# Mutating a minibinder against a YbhB/YbcL family Raf kinase inhibitor-like protein

Target: MRRLVLVSAGLLSVLVAQGAEMDLNSQAFRPGGMIPAKYTCDGADISPPLTLPDPPAGTKSFALIMDDPDAPVGTWVHWVIWNIPATTRALEENIPKTASLPNGARQGTNDFKRIGYGGPCPPSGTHRYFFKLYALDTTLNLPPETTKSVLEDTMRGHILVQADLIGKYTR

Starting binder: EDEEEELEELLEELIEFMEAFLKDMMEMLERMSPEERRRNRPRIRRRMEQYIIMMAGMFARLMEKVRRYRRRKR

The structures and binding effects described here, however plausible, are computed rather than measured.

## The second helix and the target's loops

Q: What does R46N+R61Y do to the starting binder, the first baseline?

A: It comes out far behind in the prediction and is dropped. Binder R46 has no lasting target contact, whereas R61 hydrogen-bonds to the backbone of target G74 and T75, rests on W76 and forms a salt bridge with D111. Position 61 is thus the likelier cause, but the mutant cannot be placed reliably and neither mutation is isolated.

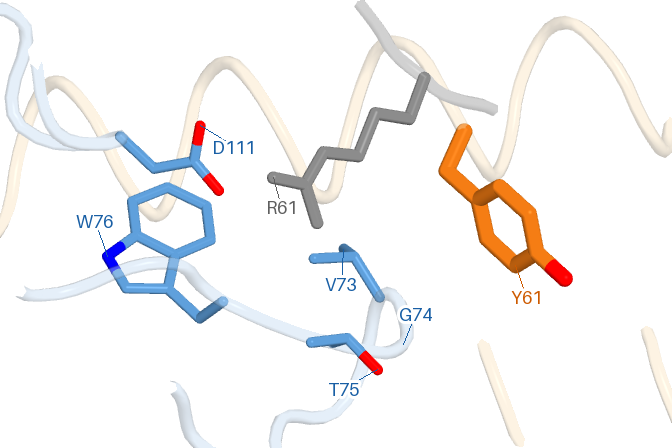
R61Y beside target G74, T75, W76 and D111, with the old side chain gray, the new one orange and target residues blue. Only one of the repeated predictions is pictured each time, with dashes for its possible hydrogen bonds; the text goes by what most predictions agree on, which may be fewer bonds.

## The target's proline and aromatic surfaces

Q: How does F17Y fare?

A: It comes out about level in the prediction and is not kept. Like phenylalanine, tyrosine lies against target P72 and P123, and it also reaches H127. Elsewhere, binder F21 and K65 gain packing, while Y51 loses some and E13 and R61 give up hydrogen bonds to the target backbone. These shifts may cancel.

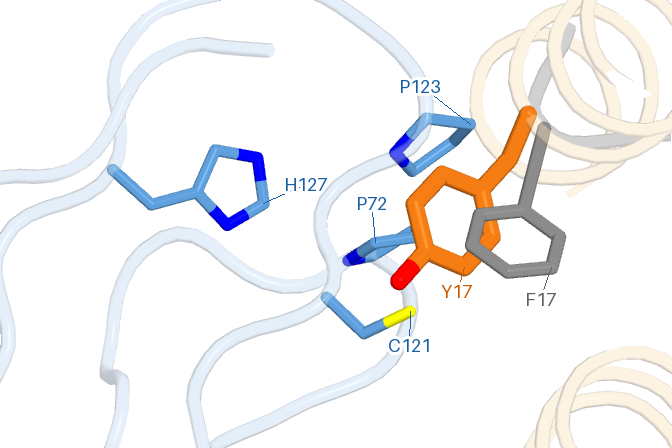
F17Y with target P72, C121, P123 and H127.

Q: What happens with Q50L?

A: It is predicted to stabilize the complex and becomes the baseline. Binder Q50 only grazes target C41, D45, F112, R114 and C121. Leucine settles against F112, and binder M54 gains contact with C121. A nonpolar side chain probably suits the aromatic ring better than an amide that must shed water without gaining a firm partner.

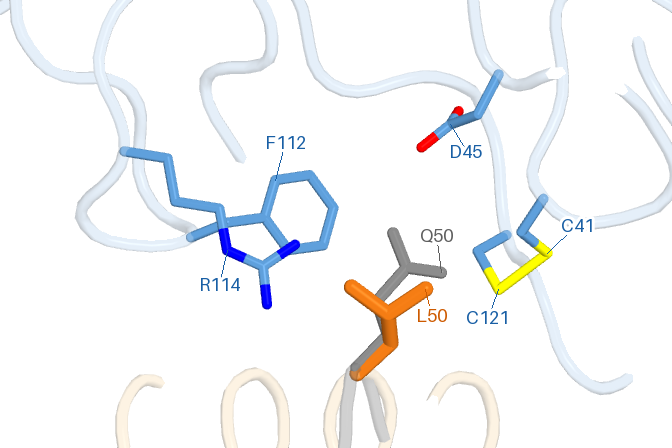
Q50L with target C41, D45, F112, R114 and C121.

Q: What about F17Y+M54Q?

A: The pair is predicted to destabilize the complex greatly and is discarded. In the baseline, binder F17 covers target P72 and P123, and M54 sits against W76, F112 and C121. The mutant has no dependable pose. Since F17Y was neutral in the starting binder, suspicion falls on the polar glutamine at 54.

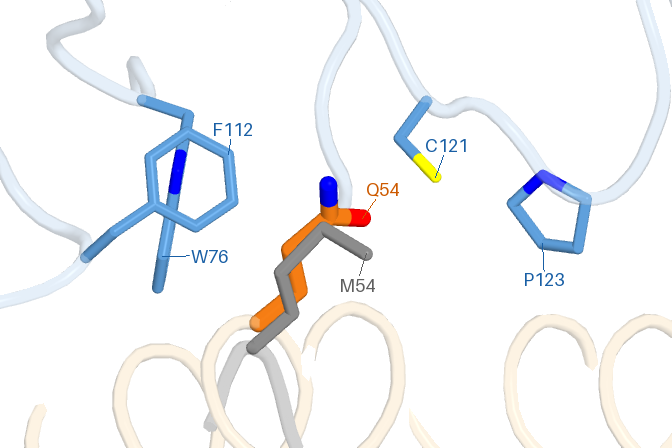
M54Q, laid onto the earlier design's pose, with target W76, F112, C121 and P123.

Q: What does M58Q do?

A: Predicted stability is essentially unchanged, so the baseline stays. Binder M58 leans on target P72 and V73. Glutamine keeps those contacts, adds W76 and hydrogen-bonds to the backbone of P72 and G74, while binder E13 slips off P72. The new bonds may only repay the cost of taking an amide out of water.

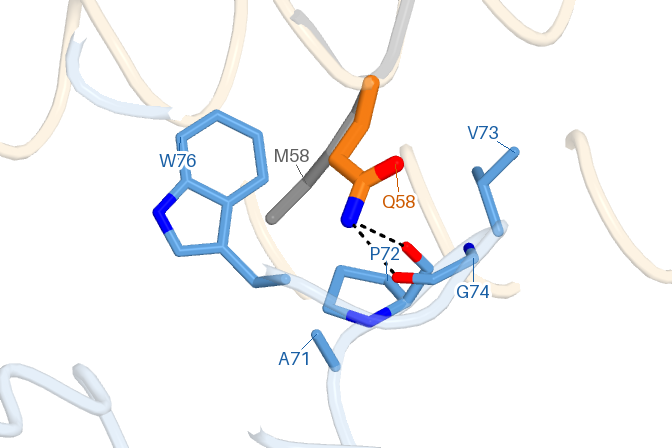
M58Q with target A71, P72, V73, G74 and W76.

Q: How does D24S+M54Q compare with the baseline?

A: It falls far behind in the prediction and is set aside. The mutations remove binder D24's salt bridge to target R171 and replace the methionine lying on W76, F112 and C121. No trustworthy pose emerges. M54Q is shared with the earlier double mutant, but the part D24S plays cannot be separated here.

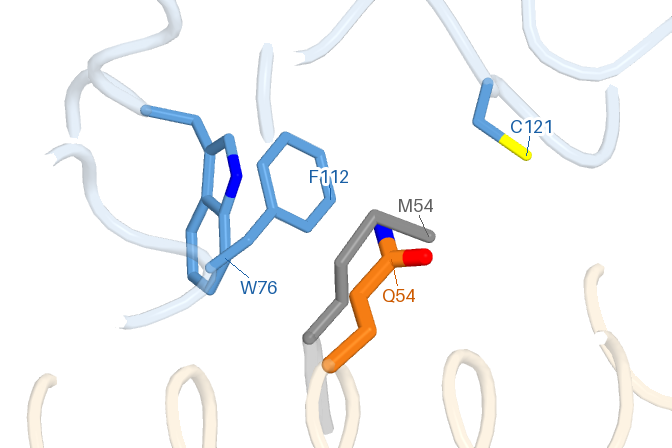
M54Q, laid onto the earlier design's pose, with target W76, F112 and C121.

Q: What does F17Y do by itself now that L50 is present?

A: Again the prediction is about even, and F17 stays. Tyrosine retains target P72 and P123 and adds H127. Binder F21 and K65 gain contacts, while E13, Y51 and M58 lose some. The ring seems to do the work, with the hydroxyl adding little.

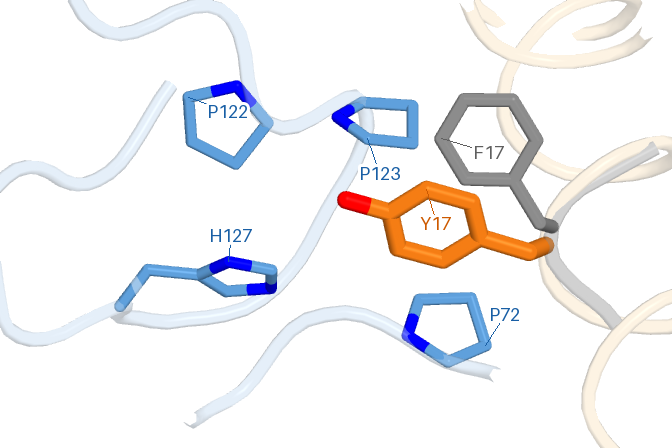
F17Y with target P72, P122, P123 and H127.

Q: And M54Q by itself?

A: It is predicted to destabilize the complex severely and is not kept. Methionine's packing on target W76, F112 and C121 gives way to no reliable pose. This mutation alone is enough to account for both double mutants containing it. This baseline appears to depend on nonpolar packing at 54.

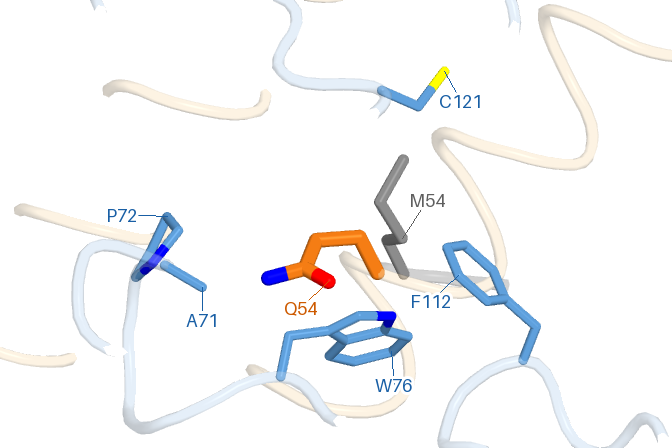
M54Q with target A71, P72, W76, F112 and C121.

## The target's C41 and D42

Q: What is the effect of R47A?

A: The mutant comes out far behind in the prediction, so R47 remains. This binder arginine packs against target C41, hydrogen-bonds to its backbone and forms a salt bridge with D42. Alanine is too short and nonpolar to do the same, and the binder's placement becomes uncertain. Those interactions apparently outweigh any repulsion from nearby target R171.

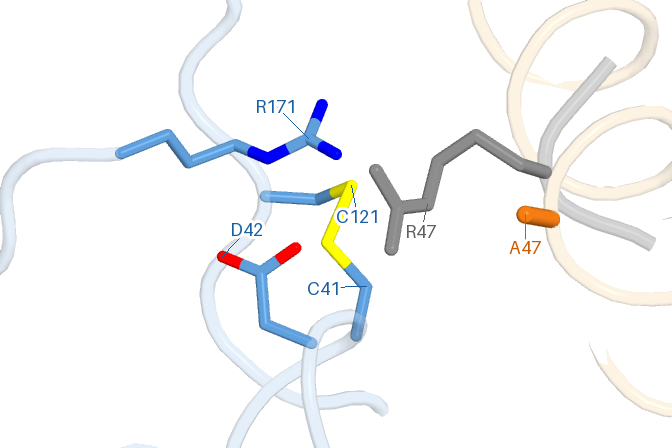
R47A with target C41, D42, C121 and R171.

## Around the target loop from A71 to T75

Q: How does F21I+M58Q fare?

A: It comes out ahead in the prediction, and both mutations join the baseline. Binder F21 only brushes target P123, whereas isoleucine packs against it. Methionine's contacts with P72 and V73 are replaced by glutamine packing on V73 and W76 and hydrogen-bonding to the backbone of P72 and G74. Binder E13 loses its contact with P72. M58Q alone was neutral, which points to F21I or to the combination, though F21I is untested alone.

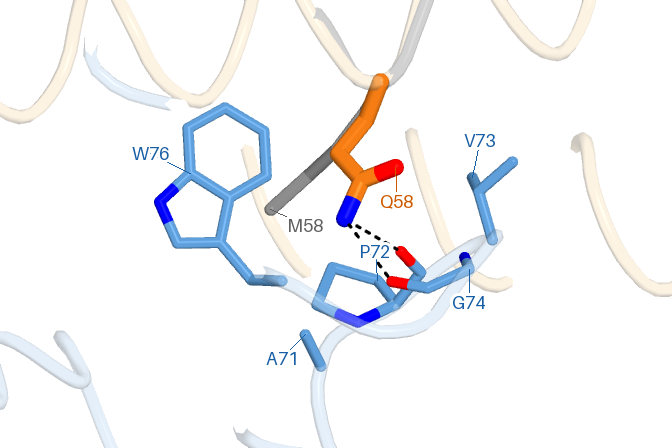
M58Q with target A71, P72, V73, G74 and W76.

Q: What follows from M54V+Q58Y?

A: A large destabilization is predicted, and neither mutation is kept. The shorter valine still meets target W76 and F112 but no longer reaches C121. Tyrosine packs on A71, P72 and W76, giving up glutamine's backbone hydrogen bonds and its contact with V73. Lost reach at 54, added bulk at 58, or both could be responsible.

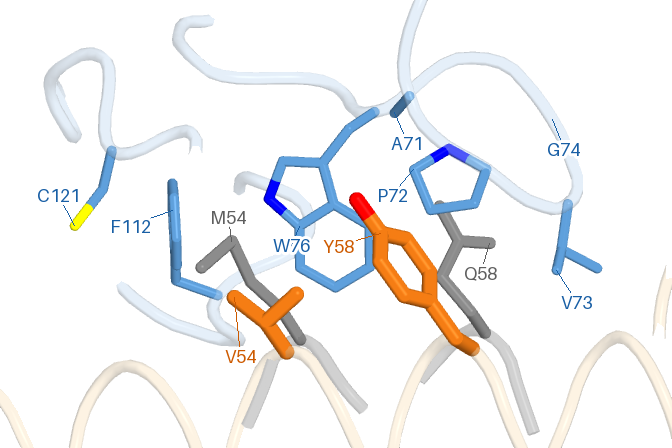
Q58Y and M54V with target A71, P72, V73, G74, W76, F112 and C121.

Q: What about R46F+R61M?

A: The pair is predicted to stabilize the complex and is carried forward. In the baseline, binder R46 sits near the like-charged target R114. Phenylalanine removes that charge and rests on target D45, while binder E49 gains a salt bridge to R114. At 61, methionine trades arginine's salt bridge to target D111 and backbone bonds to G74 and T75 for packing on V73, G74 and W76.

Nearby, binder I53 gains target W76, Q58 leaves W76 and shifts a hydrogen bond from P72 to V73, and E13 loses its bond to V73. Less repulsion and more nonpolar packing are plausible reasons, but neither mutation can be credited alone. R61's polar contacts are evidently replaceable, so their loss does not by itself explain R46N+R61Y.

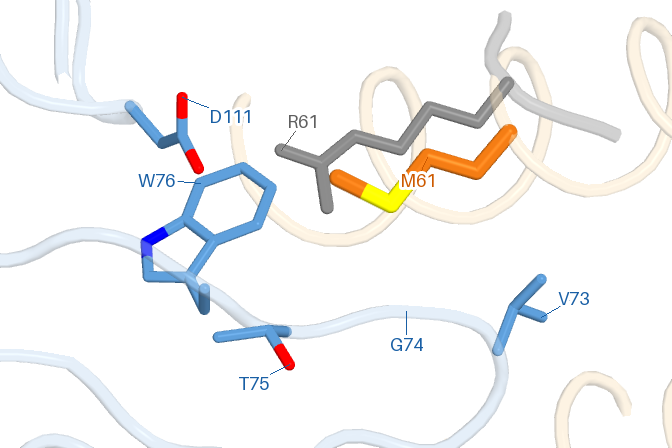
R61M with target V73, G74, T75, W76 and D111.

## The first helix and the target's P72, V73 and R171

Q: What does D24S+E30D change?

A: Predicted stability hardly moves, and the baseline stands. Serine replaces the salt bridge to target R171 with a hydrogen bond, which may be an adequate substitute. Binder position 30 makes no lasting target contact with either side chain, and binder L50 loses its contact with target C121.

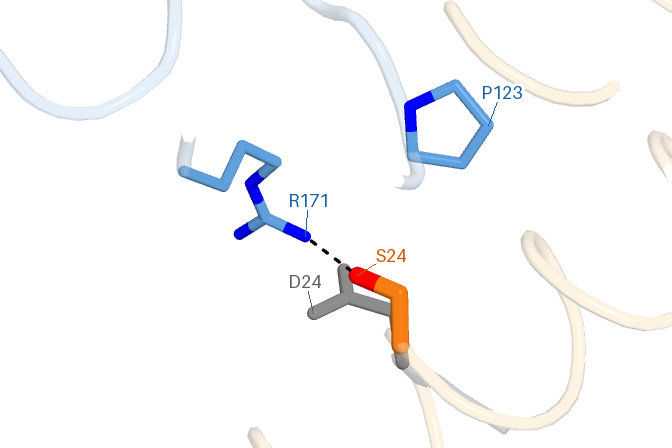
D24S with target P123 and R171.

Q: How does E13L+L14F compare?

A: It roughly ties with the baseline in the prediction and is not adopted. Binder E13 just skims target P72, and L14 skims P72 and V73. The new leucine packs on P72 and the phenylalanine on V73. The contacts do not explain why this added packing brings no gain.

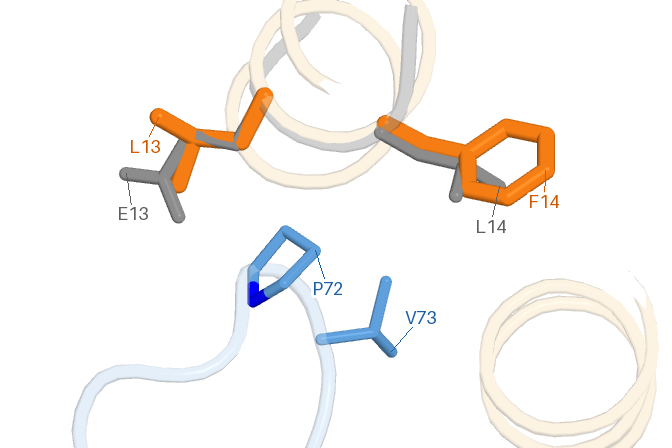
L14F and E13L with target P72 and V73.

Q: What happens with F17M+Q58N?

A: This mutant comes out behind in the prediction and is dropped. Methionine still touches target P72 and P123, but lacks a flat ring to lay against the prolines. The shorter asparagine keeps its packing on P72 and V73 and the hydrogen bond to V73, but loses the bond to G74. Either change could outweigh binder M54's new contact with target P123.

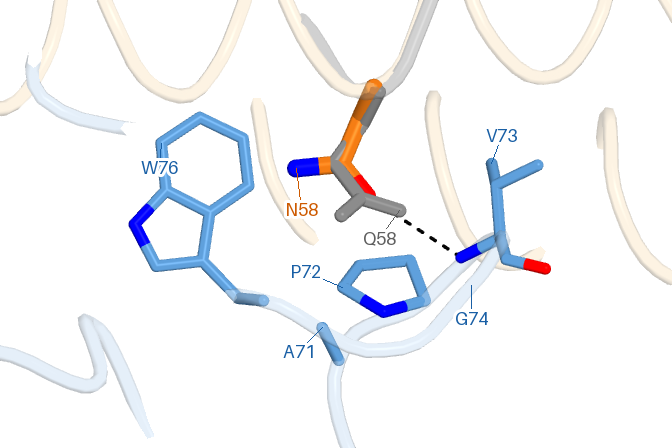
Q58N with target A71, P72, V73, G74 and W76.

## The target's W76, F112 and C121

Q: How does F17Y+M54Q fare on the current baseline?

A: It comes out about level in the prediction and is not kept. Tyrosine preserves the packing on target P72 and P123. Glutamine stays against W76 and F112 and replaces methionine's packing on C121 with a hydrogen bond to its backbone. The same pair previously left the binder without a reliable pose.

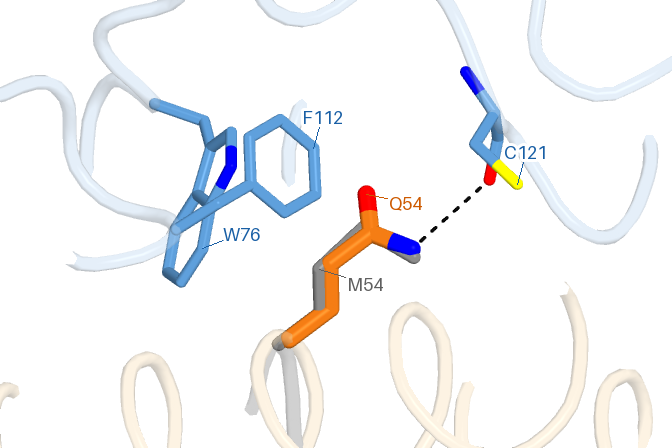
M54Q with target W76, F112 and C121.

Q: And M54Q alone on this baseline?

A: No real change in stability is predicted, so M54 stays. Glutamine again packs on target W76 and F112 and bonds to the C121 backbone, while binder Q58 regains W76. Since this mutation was last tried alone, the binder has acquired F21I, M58Q, R46F and R61M. Together these may hold the interface well enough for it to depend less on methionine.

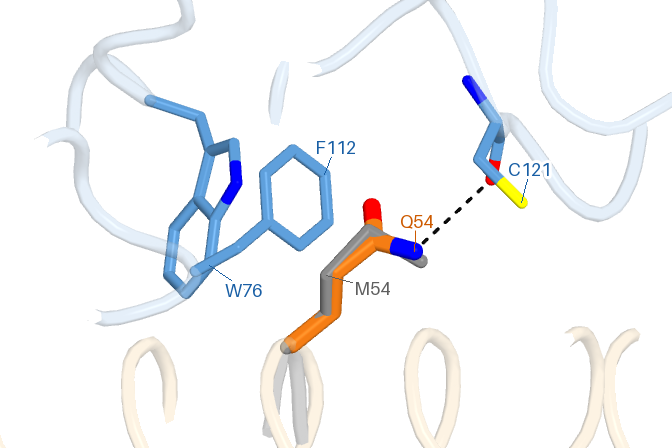
M54Q with target W76, F112 and C121.

## What the target wants from a binder

The best design carries F21I+R46F+Q50L+M58Q+R61M. It comes out far ahead of the start in the prediction, with a confidently modelled interface.

Final binder: EDEEEELEELLEELIEFMEAILKDMMEMLERMSPEERRRNRPRIRFRMELYIIMMAGQFAMLMEKVRRYRRRKR

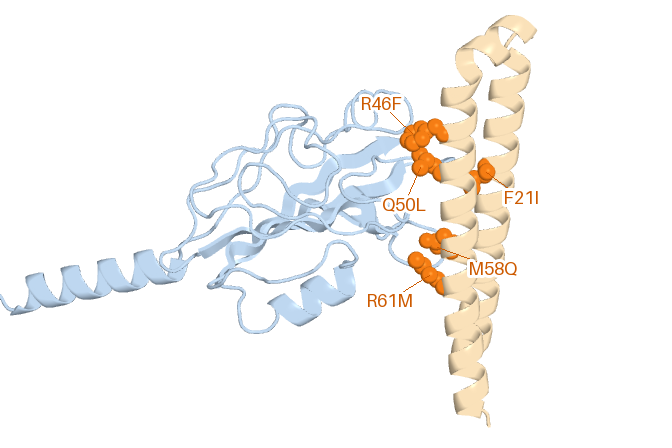
The whole final complex, with the target pale blue, the binder pale orange and side chains that differ from the start as orange spheres.

The predictions favor nonpolar side chains over target W76, F112 and C121, supplied by binder L50, I53, M54 and Y51. Target P72 and P123 take an aromatic ring at binder position 17, either phenylalanine or tyrosine, with A20 and I21 also on P123. Along target V73 and G74, the favored design pairs Q58, which reaches the backbone, with the nonpolar M61.

Among polar contacts, the predictions most clearly favor binder R47 against target C41 and D42. Target R171 accepts aspartate or serine at binder position 24. Near target R114, the favored design has an uncharged F46 and a salt bridge from E49.

The predictions argue against cutting R47 back to alanine, and against the pairs R46N+R61Y, M54V+Q58Y and F17M+Q58N. Glutamine at 54 is tolerated only after the surrounding interface has improved, and even then brings no predicted gain, so methionine is the safer choice.